# Side-chain replacements in a minibinder against a Nudix hydrolase

The target was a Nudix hydrolase domain-containing protein from Actinomycetes.

Target sequence: MPDATERNLVRKVVGYVLRDDRLLVFTHDDVPLEEAGIQVPAGSIERGEEPRDAAAREVLEETGVETRVVKELGIEHYDISPSRPEIHERHFFQLEPADADLPERWAAGEFSPSGSGAGARWTCWWLPIEHGHVLSAGFGARLGQLDLGRG

Starting binder sequence: MSEELLRRFRRRMREEAEELIERYGVDPEKIERFVESFLELLEFLNLNESEGDYLIRKKFENFRPEEYLR

Structure prediction before any mutation:
């Protein structure tokens, strides 16, 4: 008898923060690159939250950078099974820093409120956009929609 | 990263680039600038052999020839 697998639709945002044709990315400090890849800010849209607000919030939470949304880049679906029975509805946004005076590299991560030290740590940096297709797990899906402002 | 490893990555990337020139007719000068820029990225990340091979594979899997034409 075949089992039906239900997959929940989960609404996510993906943020492409651009500065000088470079993309804000992060790499995990303690996870092999082959496993975690090079990532961009992303996360779940909270109940009652507009997707563009979620994008700016996730960037701030994950990197410490305050931003504003410049352009909506569209929606892509990404199936993360079998890891979870979920299909991610990813809303992509182009953002820019509110203040362009930012370091070339800096530490960020998730801090455990219990003080267990179990939180994730990563390093933020700026990836030249010409190399953006090295992003993992479909996160590069809307790079072609970016407005680079070139004449 | 060691000079030996960087030389190995450069060799692999140039082999990939030569194939792209032959197959798609991309501009050799543009592809050379791409190779050197990407090698600088690999060095910046201080990757080991498997990590560098991973990124090289990812980049060439998604290569877009139209961006490198004359």
């Amino acid at each position: 008898m075949p089992d039906a697998t239900e997959r929940n639709l989960v609404r996510k945002v993906v943020g492409y923060v651009l500065r000088d044709d470079r993309l804000l990315v992060f790499t995990h400090d303690d996870v092999p690159l082959e496993e975690a890849g090079i990532q961009v800010p992303a996360g779940s849209i909270e109940r009652g939250e507009e997707p563009r607000d979620a994008a700016a919030r996730e960037v701030l939470e994950e990197t410490g950078v305050e931003t504003r949304v410049v352009k909506e880049l569209g929606i892509e679906h990404y199936d993360i099974s079998p890891s979870r029975p979920e299909i991610h509805e990813r809303h992509f946004f182009q953002l820019e820093p509110a203040d362009a005076d930012l370091p070339e590299r800096w530490a960020a991560g998730e801090f455990s409120p219990s003080g267990s030290g179990a939180g994730a740590r990563w390093t933020c940096w700026w990836l030249p956009i010409e190399h953006g297709h090295v992003l993992s797990a479909g996160f590069g899906a809307r790079l072609g929609q970016l407005d680079l402002g070139r004449g | 990263m060691s000079e030996e490893l960087l030389r190995r990555f450069r060799r692999r990337m140039r082999e990939e680039a030569e194939e792209l020139i032959e197959r798609y007719g991309v501009d050799p000068e543009k592809i050379e600038r791409f190779v050197e820029s990407f090698l600088e990225l690999l060095e910046f990340l201080n990757l080991n052999e498997s990590e560098g091979d991973y990124l090289i594979r990812k980049k060439f899997e998604n290569f877009r020839p139209e961006e490198y034409l004359r």

Every structure described here, and every gain, loss or lack of change, was computed rather than measured.

## The binder's second and third helices

Round 1 introduced Phe34Gln + Phe38Asn + Lys59Arg into the starting binder, and the calculation was indifferent to the change. Two aromatic side chains on helix 2 became polar amides, while position 59 on helix 3 stayed long and positively charged. Neither sequence could be placed on the target with confidence, so there were no contacts to compare. The starting design remained the template.

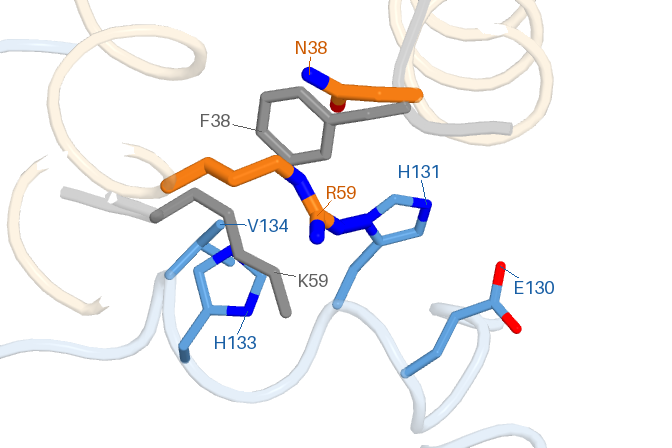
Binder replacements Lys59Arg and Phe38Asn near target Glu130, His131, His133 and Val134, with old side chains in gray, new ones in orange and target residues in blue. In every panel, a dashed line is a polar contact in that particular model; some don't hold up in repeat predictions, and the text doesn't count them.

In round 2, Lys59Ala alone was predicted to boost binding greatly. The binder now had a defined pose, with a backbone hydrogen bond between its Ala59 and His133 in a target loop. On helix 2, Phe34 lay against target His131 and His133, Phe38 against target His131 and Val134, and Leu41 against target Trp125, Leu127 and His131. Alanine offers only a methyl group, so the gain probably came from removing a long, charged side chain that had kept helix 3 from settling against the loop. This variant became the template.

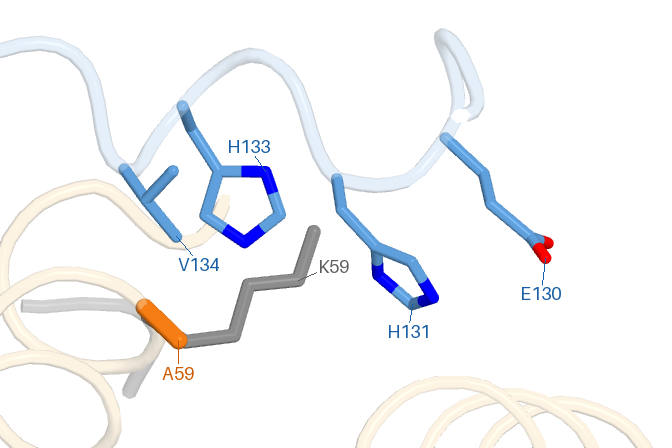
Lys59Ala on the binder, shown with target Glu130, His131, His133 and Val134.

Phe34Glu + Phe38Leu, in round 3, was strongly disfavored by the calculation. Both new side chains only grazed target His131. The packing of the two phenylalanines was gone, as was the backbone hydrogen bond between position 38 and that histidine, and binder Lys58 lost its contact with target Val134. Aromatic rings present broad faces to histidine and valine, which a carboxylate and a smaller aliphatic group presumably could not match. The loss could not be divided between the two replacements, and neither was kept.

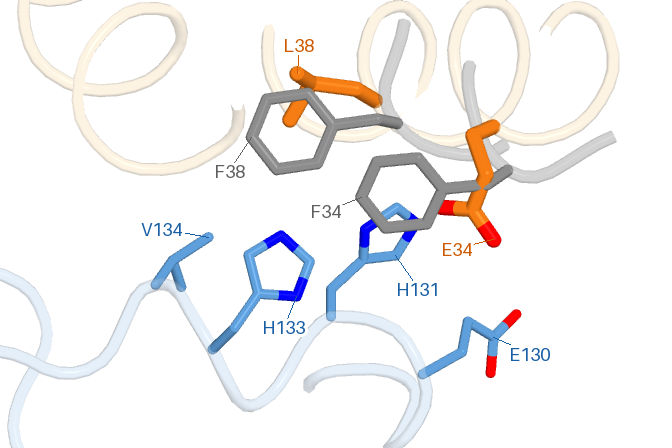
The binder's Phe34Glu and Phe38Leu beside target Glu130, His131, His133 and Val134.

Round 4 tried Phe34Leu + Leu41Met, and predicted affinity was lower. Binder Leu34 still packed against target His131 but fell short of His133. Binder Met41 kept target Trp125 and His131 while losing Leu127. Both positions had stayed hydrophobic, yet each gave up a partner, which suggested that shape mattered on this face of helix 2 as well as nonpolar character. The template did not change.

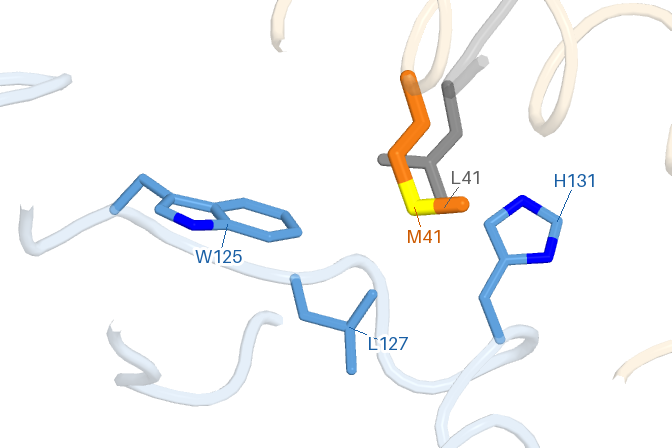
Leu41Met on the binder, with target Trp125, Leu127 and His131.

For round 5, Phe34Val + Phe38His + Glu51Gln was predicted to be severely damaging. The model no longer settled on a reliable pose, so the phenylalanines' contacts with the histidine loop, and the packing of binder Glu51 against target Leu33, had no identifiable successors. Valine is much shorter than phenylalanine, and histidine is a smaller, more polar ring. As in round 3, removing both phenylalanines went with a large setback, although a contribution from Gln51 could not be excluded. All three replacements were dropped.

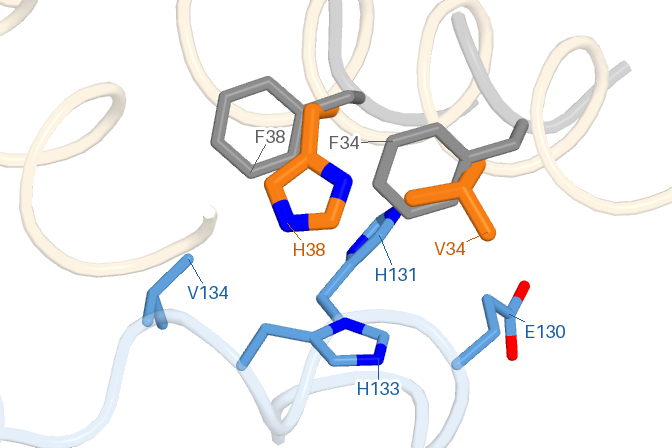
Phe38His and Phe34Val on the binder, near target Glu130, His131, His133 and Val134.

## Around target Trp125, Leu33 and the histidine loop

Round 6 paired Leu45Arg + Tyr54Trp, a combination predicted to diminish binding. Binder Arg45 kept leucine's packing against target Trp125 and added a hydrogen bond to target Thr27, but it also brought a positive charge close to target Arg105. On helix 3, Trp54 retained tyrosine's contacts with target Leu33 and Glu34 and extended to Gly37. Meanwhile, binder Leu47 came away from target Leu33. Repulsion between the arginines was a plausible cost, though the bulkier ring at 54 may also have disturbed the fit. Despite its new contacts, the pair was not retained.

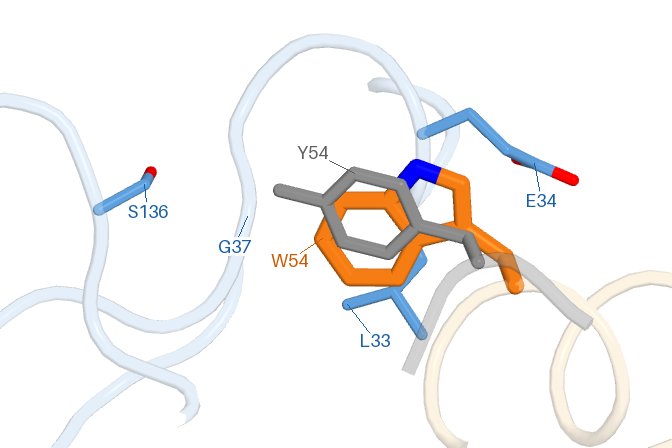
The binder's Tyr54Trp among target Leu33, Glu34, Gly37 and Ser136.

Phe63Met, the sole replacement in round 7, was predicted to be harmless, with no real gain. This position lay in the binder loop following helix 3, and both side chains made only glancing contact with target His133. A residue so marginal to the interface apparently had little need of an aromatic ring. The template kept Phe63.

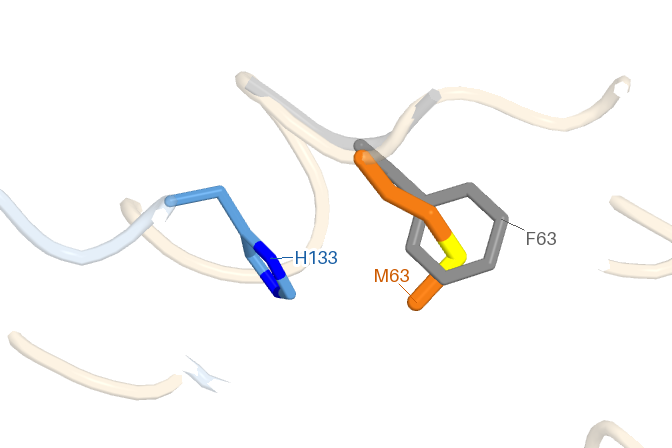
Phe63Met on the binder, next to target His133.

In round 8, the calculation disfavored Leu45Ile. Both isomers packed against target Trp125, so the contacts did not account for the difference. Isoleucine branches at the beta carbon, which makes it somewhat less comfortable in a helix and puts its bulk nearer the backbone, and either effect could have mattered near the end of helix 2. Leucine stayed in the template.

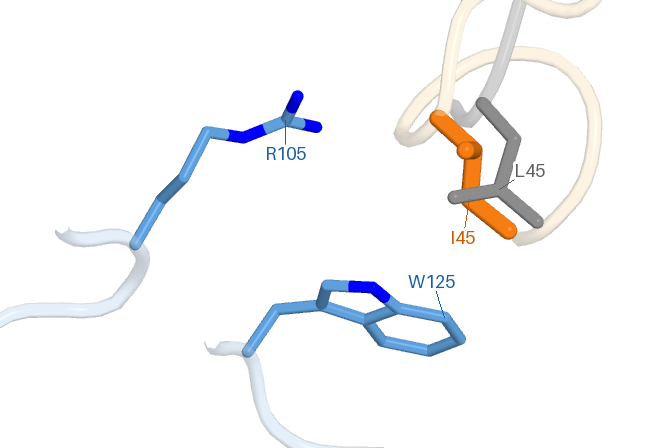
The binder's Leu45Ile with target Arg105 and Trp125.

Round 9 brought Leu45Met + Ala59Ile, which was predicted to be advantageous. Binder Met45 held on to target Trp125 and also reached target Ile38, as a flexible, unbranched hydrophobic side chain might. Binder Ile59 exchanged alanine's backbone hydrogen bond for packing against target His131, His133 and Val134, while binder Phe34 lost touch with that His133. Both new residues had enlarged their nonpolar contacts, so this round alone could not say which mattered. The double variant became the template.

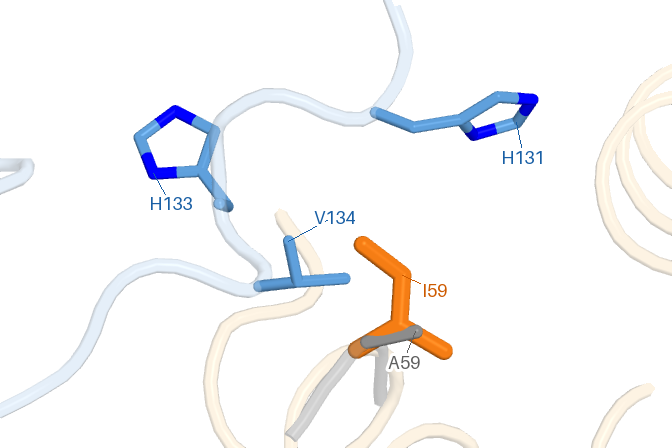
Ala59Ile on the binder, facing target His131, His133 and Val134.

Round 10 reversed one of those changes with Ile59Ala, and predicted affinity was essentially unchanged. The backbone hydrogen bond with target His133 returned, as did the packing of binder Phe34 on that residue, and binder Leu55 shifted from target Leu33 to Val134. Alanine and isoleucine thus seemed to support different but comparable arrangements. Because this variant still carried Met45, the methionine was the likelier source of the gain in round 9. The template kept both Met45 and Ile59.

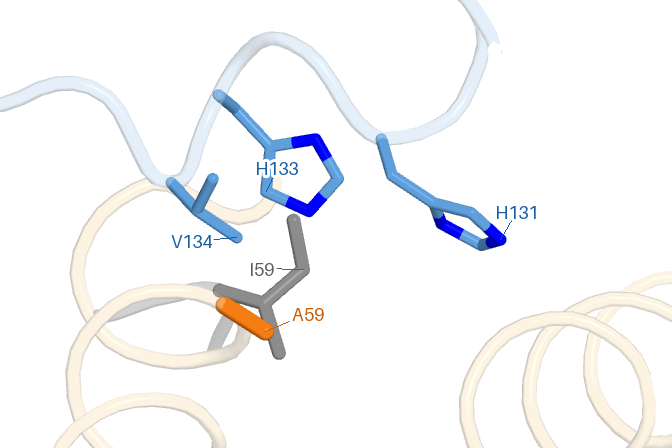
Ile59Ala on the binder, with target His131, His133 and Val134.

In round 11, Arg23Glu + Ile59Tyr + Asn62Tyr was predicted to be very harmful. Position 23, on binder helix 1, had no persistent contact with the target under either charge. Binder Tyr59 packed against target His133 and Val134 but lost His131. Binder Asn62 had both packed against target His133 and hydrogen-bonded to its backbone, whereas Tyr62 merely brushed it. Binder Leu55 again moved from target Leu33 to Val134. Two large rings may have crowded the end of helix 3 against the loop, at the expense of a well-placed amide. The set was discarded.

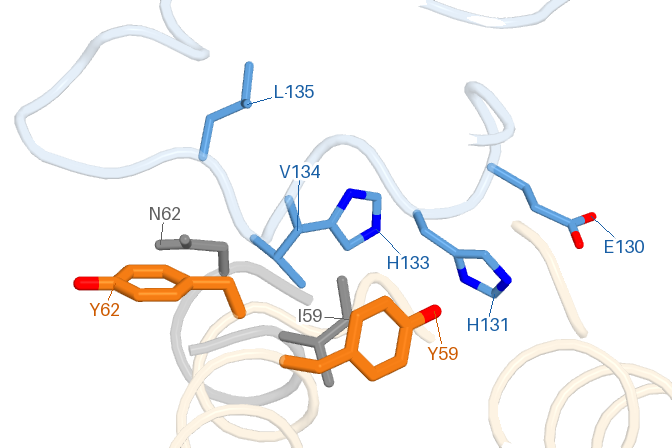
The binder's Ile59Tyr and Asn62Tyr alongside target Glu130, His131, His133, Val134 and Leu135.

## From target Glu34 to Ser136

Ser50Lys, in round 12, was predicted to be tolerated without offering an advantage. Near the start of binder helix 3, serine had hydrogen-bonded to Glu34 in a target helix, and lysine packed against that residue instead. The charges were complementary, but no salt bridge appeared in this model, and one modest interaction seemed simply to have replaced another. Ser50 remained in the template.

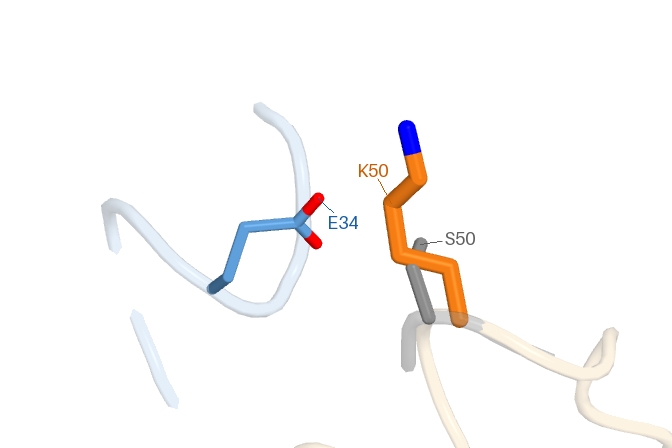
Ser50Lys on the binder, beside target Glu34.

Round 13 combined Phe38Leu + Ser50Lys + Lys58Thr and gave a lower predicted affinity. Binder Leu38 packed against target His131 and made a backbone hydrogen bond with it, but lacked phenylalanine's contact with target Val134. Binder Lys50 now formed a salt bridge with target Glu34, and Thr58 packed against target Val134 where lysine had rested on Ser136. Elsewhere, binder Phe44 gained a backbone hydrogen bond with target Arg105, but Leu55 lost target Leu33 and Ile38, and Ile59 lost target His133. The new polar interactions apparently did not repay the lost packing. Leu38 was a reasonable suspect given round 3, but it was never tested alone. The template stood.

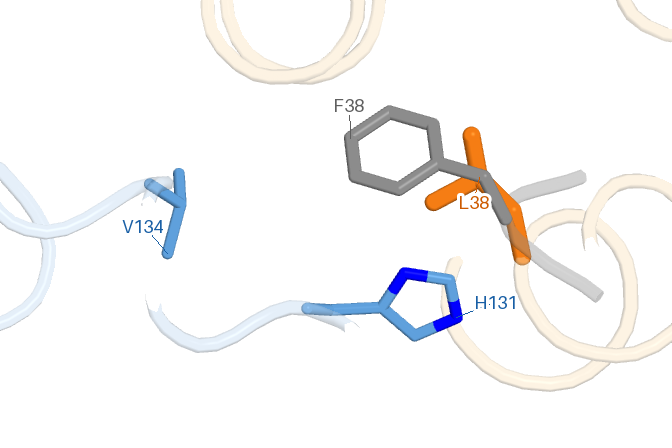
The binder's Phe38Leu with target His131 and Val134.

Round 14 tested Ile59Tyr by itself, and it was predicted to diminish binding sharply. Isoleucine had nestled against target His131, His133 and Val134, while tyrosine scarcely reached even the valine. Binder Leu55 once more traded target Leu33 for Val134, but that had also happened harmlessly in round 10. Tyr59 was therefore sufficient for a large loss like that of round 11. With alanine and isoleucine accepted, and no reliable pose for designs carrying lysine or arginine, the site appeared to need a compact nonpolar residue. Ile59 was retained.

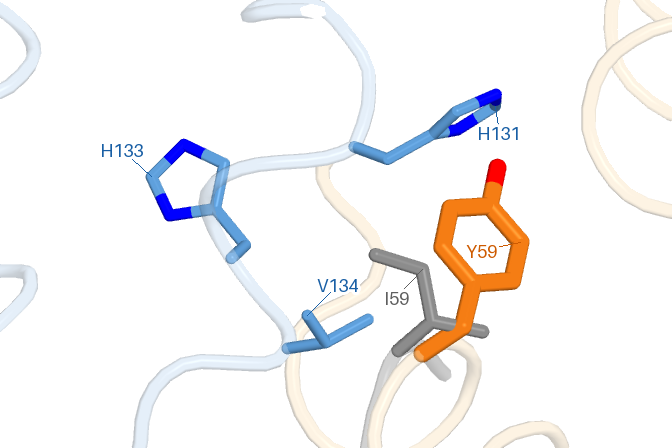
Ile59Tyr on the binder, near target His131, His133 and Val134.

Leu41Gln, in round 15, was predicted to be damaging. Leucine had packed against Trp125 and Leu127 on a target strand and against His131 in the following loop. Glutamine hydrogen-bonded to the tryptophan and packed against target Leu127 and Pro128, but left His131. Binder Phe44 picked up the backbone hydrogen bond with target Arg105, and binder Ile59 lost target His133. Burying an amide on this largely nonpolar patch probably cost more than its hydrogen bond returned, so the template kept leucine.

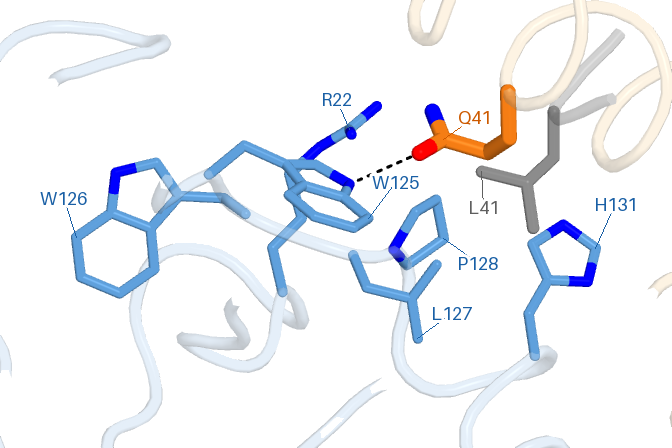
The binder's Leu41Gln among target Arg22, Trp125, Trp126, Leu127, Pro128 and His131.

In round 16, Ser50Lys + Glu51Gly + Lys58Thr was favored by the calculation. Binder Lys50 packed against target Glu34 in place of serine's hydrogen bond. Glu51 had rested on target Leu33, whereas Gly51 only skimmed target Leu33 and Glu34. At binder position 58, the contact again moved from target Ser136 to Val134. Unchanged binder residues gained too: Tyr54 packed against target Gly37 and hydrogen-bonded to Ser136, and Asn62 added a hydrogen bond to the backbone of target Leu135. Shortening the side chains at 51 and 58 may have let helix 3 sit closer. This variant differed from that of round 13 by keeping Phe38 and carrying Gly51, so no single replacement could be credited. All three were carried forward.

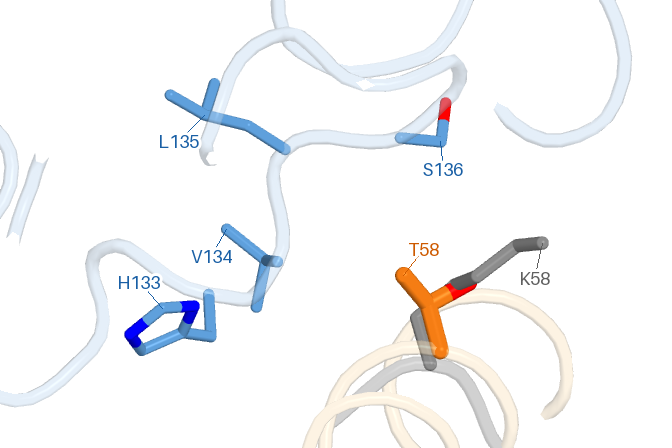
Lys58Thr on the binder, with target His133, Val134, Leu135 and Ser136.

## The interface as a whole

The round 16 design was the best overall, with a confidently modelled interface and a predicted affinity far above that of the start. It differed from the starting binder by Leu45Met + Ser50Lys + Glu51Gly + Lys58Thr + Lys59Ile.

Final binder sequence: MSEELLRRFRRRMREEAEELIERYGVDPEKIERFVESFLELLEFMNLNEKGGDYLIRTIFENFRPEEYLR

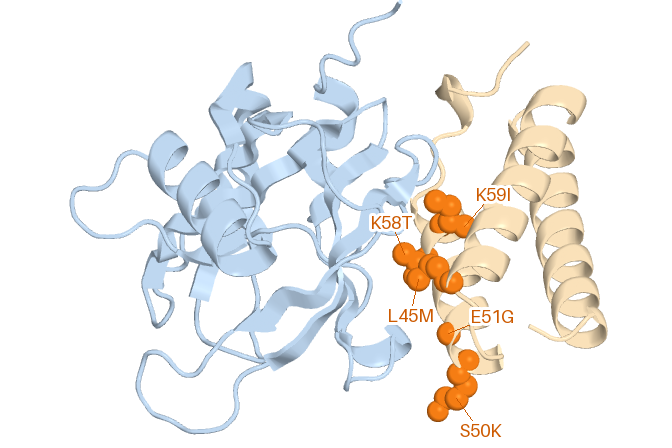
The whole final complex, with the target in pale blue, the binder in pale orange and side chains that differ from the start as orange spheres.

On binder helix 2, the predictions favored a hydrophobic face of particular shape. Phe34 and Phe38 covered target His131, with Phe38 also reaching target Val134, while Ser37 hydrogen-bonded to target Glu130 and His131. Leucine suited position 41, spanning target Trp125, Leu127 and His131. Phe44 and a flexible methionine at 45 lay against the same tryptophan, the methionine extending to target Ile38.

On helix 3, they favored above all a compact nonpolar residue at 59, alanine or isoleucine, facing target His133 and Val134. In the best design, Asn62 hydrogen-bonded to that loop's backbone, Tyr54 linked target Leu33, Glu34 and Gly37 to Ser136, and Leu55 covered target Leu33 and Ile38. Gly51 and Thr58 were supported only in combination with Lys50, while positions 50 and 63 each accepted the alternative tried.

The calculations argued against lysine or tyrosine at binder position 59, glutamine at 41 and isoleucine at 45. Less directly, they argued against giving up either phenylalanine at 34 and 38, or placing a positive charge near target Arg105. An added hydrogen bond or salt bridge was not predicted to help when it came at the expense of close nonpolar packing.